# Reshaping a nanobody against an Enterococcus thioredoxin family protein

The target was a thioredoxin family protein from Enterococcus. The site was a mostly helical surface, rich in aromatic and other nonpolar side chains, which a nanobody approached with its three binding loops, CDR1, CDR2 and CDR3. All structures and effects on binding here were computed, reflecting how a structure prediction model judged the interface, and none was measured.

Target sequence: MKNFEDQKQPVEISEKESRVIVFYRDDCPDCQKVFPFLYARNLVFNDLLFVNMNSESNRKYIDQYSLESVPTFVSKGDFYSGISLEKIYSLIQQED

Starting nanobody: EVQLVESGGGLVQPGGSLRLSCAASGRTDDVAVMGWYRQAPGKGRELVAGILTINGDTGYADSVKGRFTISRDNAKNTLYLQMNSLRPEDTAVYYCAFVFFTIRDGDLPRKIYWGQGTLVTVSS

Backbone model:
Amino acid sequence: MKNFEDQKQPVEISEKESRVIVFYRDDCPDCQKVFPFLYARNLVFNDLLFVNMNSESNRKYIDQYSLESVPTFVSKGDFYSGISLEKIYSLIQQED
Amino acid sequence: EVQLVESGGGLVQPGGSLRLSCAASGRTDDVAVMGWYRQAPGKGRELVAGILTINGDTGYADSVKGRFTISRDNAKNTLYLQMNSLRPEDTAVYYCAFVFFTIRDGDLPRKIYWGQGTLVTVSS
């Protein structure tokens, strides 16, 4: 089993990234409301890429993705900022 | 506390079928994922199939899609894996897993309950 001791590791996002990107912060109560669902989803489907914005190296994505709040979910062509599981799930499913 | 007991493994010829069972006892109310993993000799343990308990969605490793089906018994606390069209590369020890995800002050999910495993051998 992979060790998840440090979620602040730098993340490189490929131009060909097919996973839904999840931008979040550790000090984000809204993020914590949806994370059990997201972690369970990703364990089964492996279709989410988590990017921790507390990491300094990941802050380059603030300008690149015009991030204004967390959590923010990004799929090619679409994004959603918020905690509605229905909207999050709809964005995840549309990638296929 | 959860205890998992697998059964149904054995020796089968290529093309054959097996049905694995996983009997669970204990507290399962907060299980987030019910899954089957396998570990072939010299390889890491990999997820084969899983059920998201929040909505019942099922997912499969690409290598088993269309051949394996994960399901739950409505009588509760039993997880199944129907394995059809078995191939020699499916040979592995199969493990039932119940996964609990909680976030407490930044902690990652740390509670995975494993069975002892059941051996599946696919060979002529």

Residues are numbered sequentially along each chain, without an antibody numbering scheme. Each trial mutated the running best, initially the starting nanobody, and was compared with it. Mutations were carried forward only when they improved on it.

## 1. Leu52→Tyr/Asp57→Glu/Ile103→Val

In CDR2, Leu52 lay against the target's Ala40, Arg41, Val44 and Phe45, while Asp57 touched Phe45 and hydrogen-bonded to Tyr89. In CDR3, Ile103 met the target's Gln32 and Pro36. The combination was strongly disfavored by the calculation. The variant could not be placed reliably, so crowding by the larger CDR2 side chains was only a possibility.

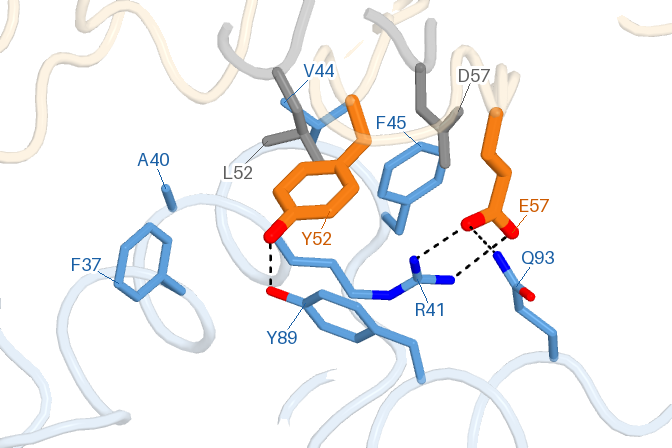
Leu52→Tyr/Asp57→Glu, with old side chains in gray, new ones in orange and target residues, including Arg41, Phe45 and Tyr89, in blue. These views use one predicted model apiece and draw its polar contacts as dashes; the description keeps to bonds found in a majority of the models.

## 2. Gly50→Ala/Phe101→Ala/Leu108→Arg

Gly50 in CDR2 grazed the target's Val44. In CDR3, Phe101 covered the target's Pro36, Tyr39 and Ala40, and Leu108 met its Phe4 and Tyr39. The variant was inferior by the score. Its position was uncertain, though giving up two large nonpolar side chains plausibly contributed.

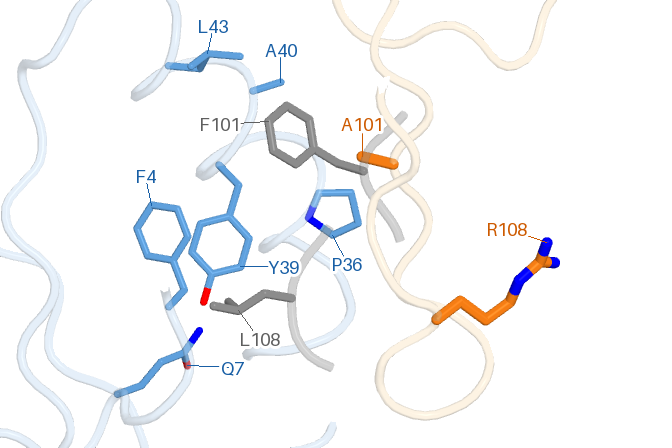
Phe101→Ala/Leu108→Arg, overlaid on the earlier pose near the target's Phe4, Pro36 and Tyr39.

## 3. Gly59→Ala/Pro109→Leu/Ile112→Leu

Gly59 in CDR2 brushed the target's Val44 and Phe45, while Pro109 and Ile112 in CDR3 made no consistent contact. These mutations were predicted to be harmful together. No dependable complex emerged to explain why.

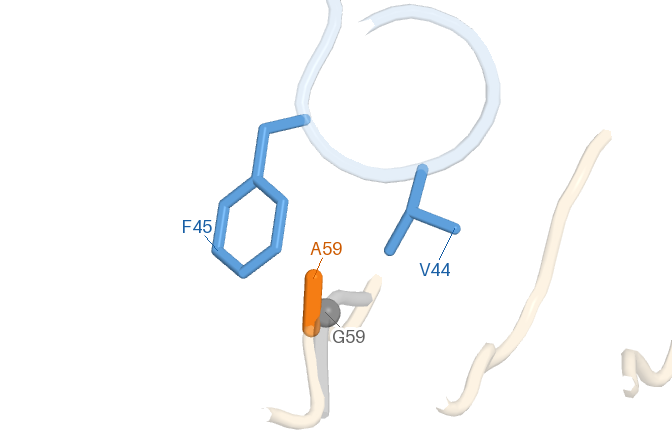
Gly59→Ala beside the target's Val44 and Phe45.

## 4. Leu108→Ile

Leu108 in CDR3 rested on the target's Phe4 and Tyr39. Swapping it for its isomer was predicted to be beneficial, and the variant became the running best. Ile108 kept Tyr39 but exchanged Phe4 for Phe35 and Pro36, suggesting that the loop had settled more snugly against the helical surface.

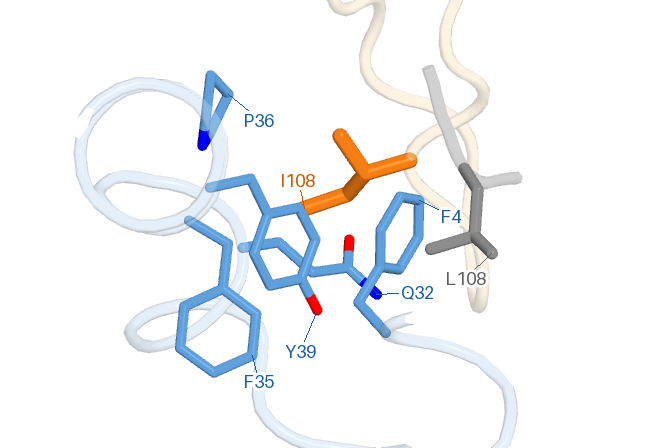
Leu108→Ile near the target's Phe4, Phe35, Pro36 and Tyr39, with the old binder overlaid on the new pose.

## 5. Leu52→Asp

In the running best, Leu52 contacted the target's Ala40 and Arg41. Aspartate here was predicted to be severely deleterious. Asp52 formed a salt bridge with Arg41, touched Phe45 and hydrogen-bonded to Tyr89, but the binder's Asn55 and Asp57 lost their own bonds to Tyr89. The salt bridge probably could not repay the cost of stripping water from a charge in such oily surroundings.

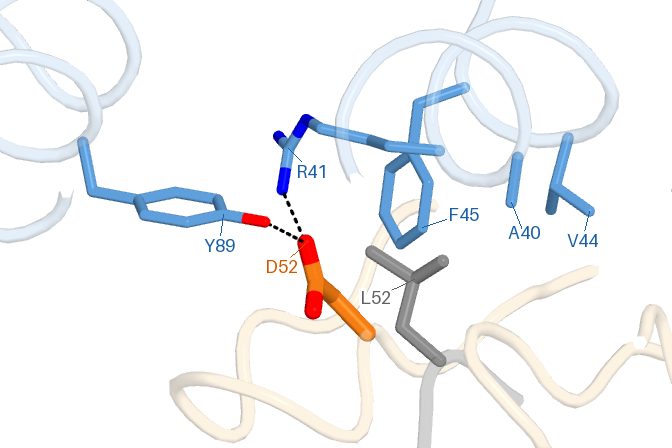
Leu52→Asp among the target's Ala40, Arg41, Phe45 and Tyr89.

## 6. Ala32→Phe/Ile54→Gln/Phe101→Leu

Ala32 in CDR1 just reached the target's Ala40, Ile54 in CDR2 leaned on its Phe37, and Phe101 covered its Pro36, Tyr39 and Ala40. The set was predicted to be neutral and was not kept.

Phe32 spread over the target's Pro36, Phe37 and Ala40, Gln54 added a hydrogen bond to Tyr89, and Leu101 retained the old ring's partners. The binder's Asn55 and Asp57 lost their bonds to Tyr89, so gains and losses may have cancelled.

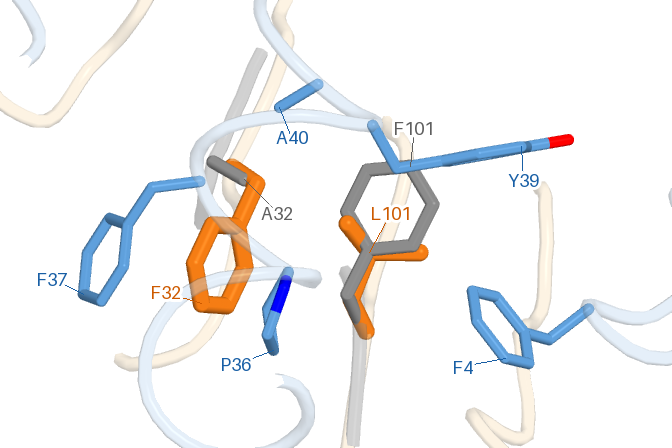
Ala32→Phe/Phe101→Leu around the target's Pro36, Phe37, Tyr39 and Ala40.

## 7. Phe101→Met

This time Phe101, over the target's Pro36, Tyr39 and Ala40, changed alone. The result was far inferior by the score. Met101 held Tyr39 and Ala40 but traded Pro36 for Leu43. Both phenylalanine and leucine had reached Pro36, hinting that covering this proline mattered more than simply being nonpolar.

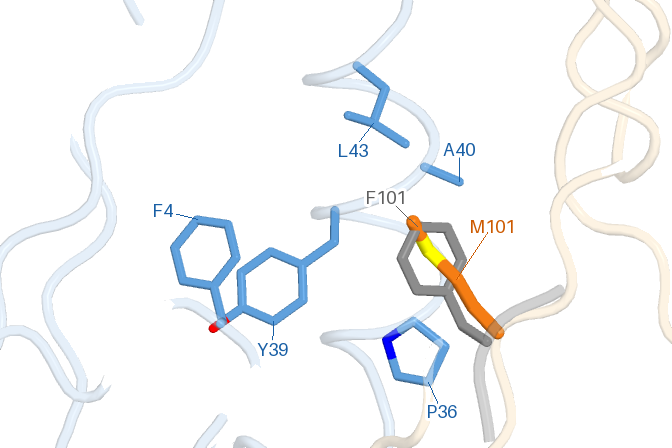
Phe101→Met with the target's Pro36, Tyr39, Ala40 and Leu43.

## 8. Ala32→Lys/Phe101→Tyr/Ile108→Leu

Ala32 skimmed the target's Ala40, Phe101 sat on its Pro36, Tyr39 and Ala40, and Ile108 on its Phe35, Pro36 and Tyr39. The calculation favored this trio, which became the running best.

Lys32 reached the target's Phe37, while Tyr101 and the restored Leu108 kept their predecessors' contacts, so those at 108 did not require isoleucine. Elsewhere, framework Leu47 met the target's Val44, Ile54 gained Tyr89, Asn55 lost its hydrogen bond to Tyr89, and Asp57 switched its bond to Gln93. No single mutation could be credited.

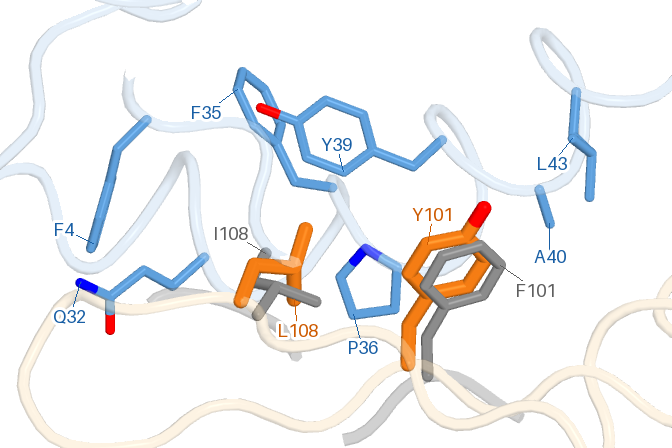
Phe101→Tyr/Ile108→Leu near the target's Phe35, Pro36, Tyr39 and Ala40.

## 9. Gly50→Asp

Gly50 made only glancing contact with the target's Val44. Adding a charged side chain was predicted to be very harmful. The nanobody adopted a different pose, with Asp50 faintly touching the target's Tyr89. The original arrangement probably had little room here, especially for a charge.

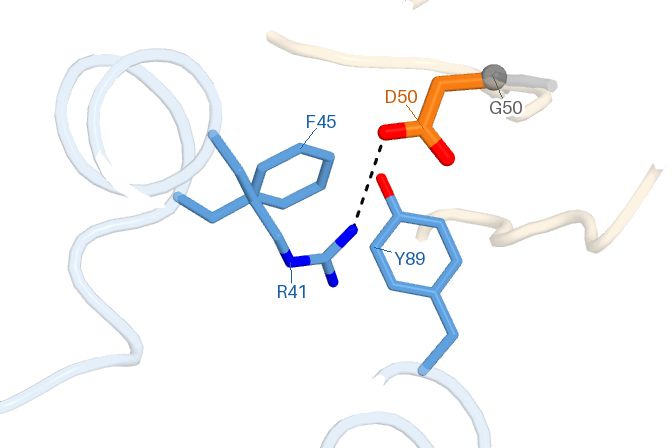
Gly50→Asp with the target's Arg41, Phe45 and Tyr89, the old binder overlaid on the new pose.

## 10. Val33→Leu/Tyr101→Ser/Asp107→Lys

Val33 in CDR1 nestled among the target's Ala40, Leu43 and Val44. In CDR3, Tyr101 covered the target's Pro36, Tyr39 and Ala40, and Asp107 formed a salt bridge with its Lys2. The calculation heavily disfavored the variant. With no trustworthy placement, crowding at 33, the missing ring and the reversed charge all remained possible causes.

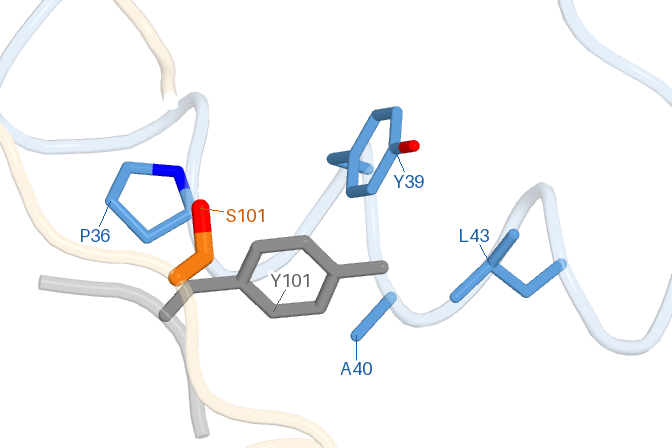
Tyr101→Ser beside the target's Pro36, Tyr39, Ala40 and Leu43.

## 11. Leu52→Phe

Leu52 sat among the target's Ala40, Arg41, Val44 and Phe45. Phenylalanine, also nonpolar but bulkier, was far inferior by the score. The model found no convincing pose. Together with the aspartate result, this suggested that the position depended on shape as well as oiliness.

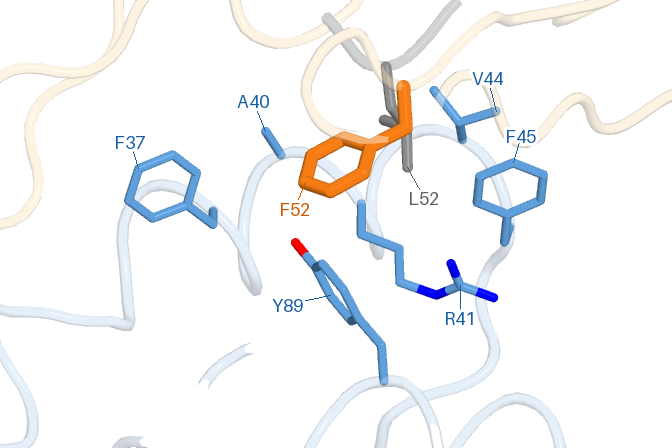
Leu52→Phe amid the target's Ala40, Arg41, Val44 and Phe45.

## 12. Asp57→Ser

By now, Asp57 formed a salt bridge with the target's Arg41, lay against Phe45 and hydrogen-bonded to Gln93. Serine was predicted to be highly deleterious. The complex was too uncertain to read, but a short, neutral side chain cannot form that salt bridge, which likely accounted for some of the loss.

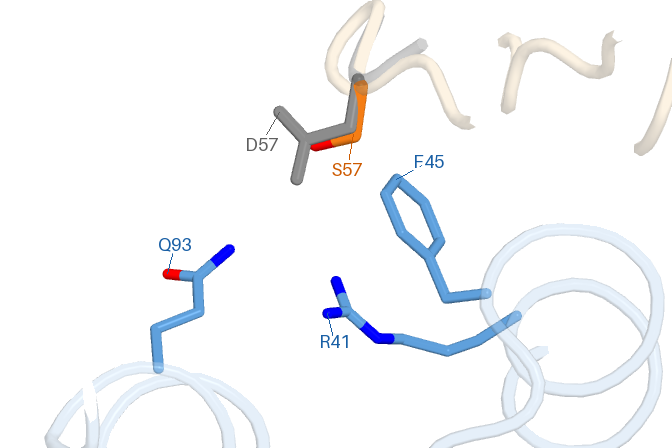
Asp57→Ser, overlaid on the earlier pose beside the target's Arg41, Phe45 and Gln93.

## 13. Pro109→Val

Pro109 in CDR3 had no lasting contact with the target. Valine was predicted to be helpful and joined the running best. It made no steady contact either, so contacts did not explain the gain. A change in the loop's conformation was possible, although leucine here had been part of a disfavored set in trial 3.

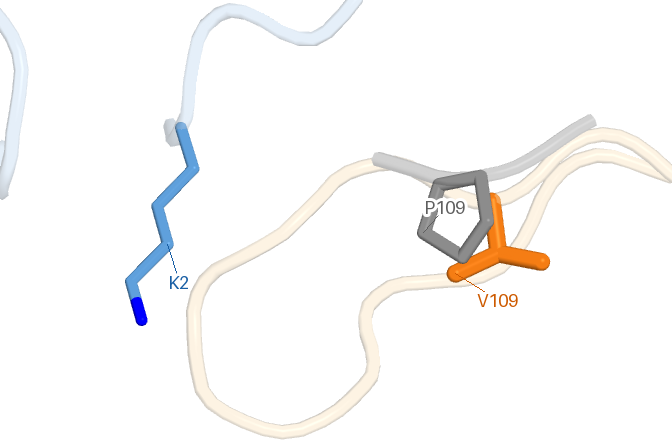
Pro109→Val, shown with the target's Lys2.

## 14. Asn55→Thr/Gly59→Lys/Asp107→Ser

All three residues touched the target only lightly: Asn55 at Gln93, Gly59 at Val44 and Phe45, and Asp107 now at Met1. The calculation disfavored the combination.

Thr55 settled on the target's Tyr89, Lys59 on Val44 and Phe45, and Ser107 on Lys2. However, the binder's Lys32, Val33 and Ile54 lost Phe37, Leu43 and Tyr89, respectively. The new contacts may have displaced more useful ones.

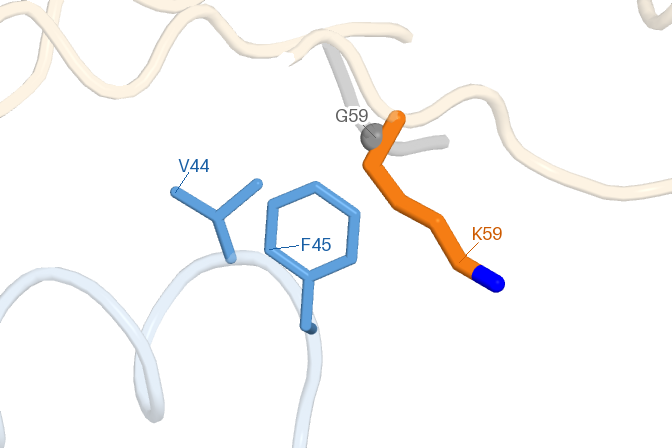
Gly59→Lys next to the target's Val44 and Phe45.

## 15. Leu52→Val/Thr58→Val/Gly59→Met

In CDR2, Leu52 engaged the target's Ala40, Arg41, Val44 and Phe45, Thr58 grazed Phe45, and Gly59 brushed Val44 and Phe45. The variant was inferior by the score. Met59 pressed more fully against Val44 and Phe45, but Val52 lost Ala40 and the binder's Val33 lost Leu43. Valine may have been too short at 52, though it was not tested alone.

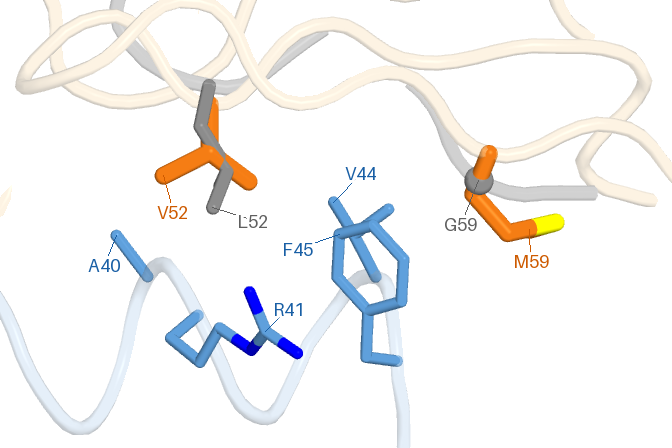
Leu52→Val/Gly59→Met by the target's Ala40, Arg41, Val44 and Phe45.

## 16. Val99→Tyr/Asp107→Phe/Arg110→Pro

In CDR3, Val99 rested on the target's Leu43, while Asp107 skimmed its Met1 and Arg110 its Leu43. The mutations were predicted to be very harmful together.

Tyr99 kept Leu43, Phe107 grazed the target's Phe4 and Pro110 met its Asn3. Meanwhile, the binder's Ile54 lost Tyr89, Asp57 its bond to Gln93, and Ile103 its hold on Pro36. Reshaping CDR3 seemed to have disturbed CDR2 as well.

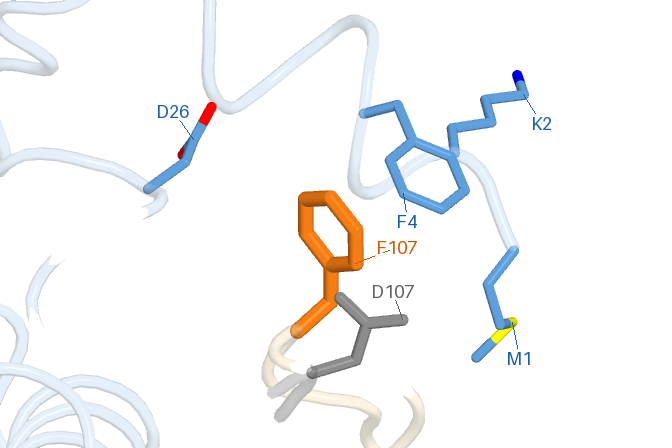
Asp107→Phe near the target's Met1, Lys2 and Phe4.

## 17. Gly50→Ser/Leu108→Phe/Arg110→Lys

Gly50 and Arg110 lightly touched the target's Val44 and Leu43, respectively, while Leu108 contacted its Met1, Phe35, Pro36 and Tyr39. The calculation strongly disfavored this set. Ser50 pressed on Val44, Phe108 lost Met1, and Lys110 had no consistent partner. A polar group crowding Val44 would fit trial 9, but the other mutations could also have been responsible.

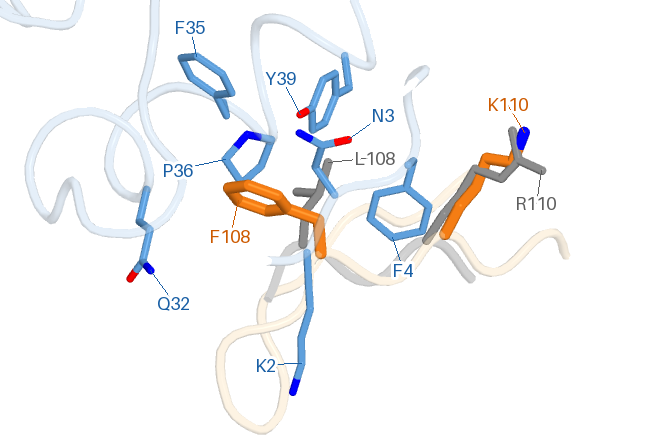
Leu108→Phe/Arg110→Lys with the target's Phe4, Phe35, Pro36 and Tyr39.

## The final design

The overall best came from trial 13 and was far superior to the start by the score. It carried Ala32→Lys/Phe101→Tyr/Pro109→Val, position 108 having returned to leucine, and its interface was predicted with confidence.

Final nanobody: EVQLVESGGGLVQPGGSLRLSCAASGRTDDVKVMGWYRQAPGKGRELVAGILTINGDTGYADSVKGRFTISRDNAKNTLYLQMNSLRPEDTAVYYCAFVFYTIRDGDLVRKIYWGQGTLVTVSS

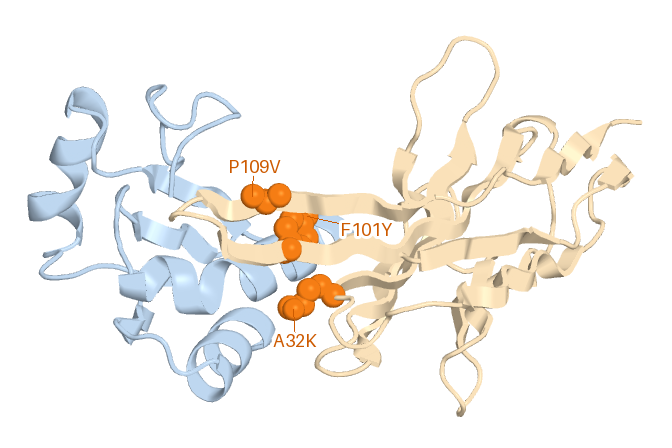
The whole final complex, with the target in pale blue, the binder in pale orange and side chains that differ from the start as orange spheres.

## What this target wants from a binder

The predictions favored close-fitting nonpolar cover of the target's helical surface. On the CDR3 side, that meant a ring at 101 over the target's Pro36, Tyr39 and Ala40, flanked by Ile103 and a leucine or isoleucine at 108. The binder's Val33, Leu47 and Val99 covered the patch around the target's Leu43 and Val44, Lys32 and Ile54 met Phe37, and the Gly106 backbone hydrogen-bonded to Gln32. Valine was preferred to proline at 109, despite making no steady contact.

In CDR2, the predictions favored glycine at 50, leucine at 52 and aspartate at 57, paired with the target's Arg41. Single mutations argued against aspartate at 50 or 52, phenylalanine at 52, serine at 57 and methionine at 101. Every replacement of Gly59 was also disfavored, though always alongside other changes. Overall, the predictions favored preserving this core fit over adding contacts that unsettled it.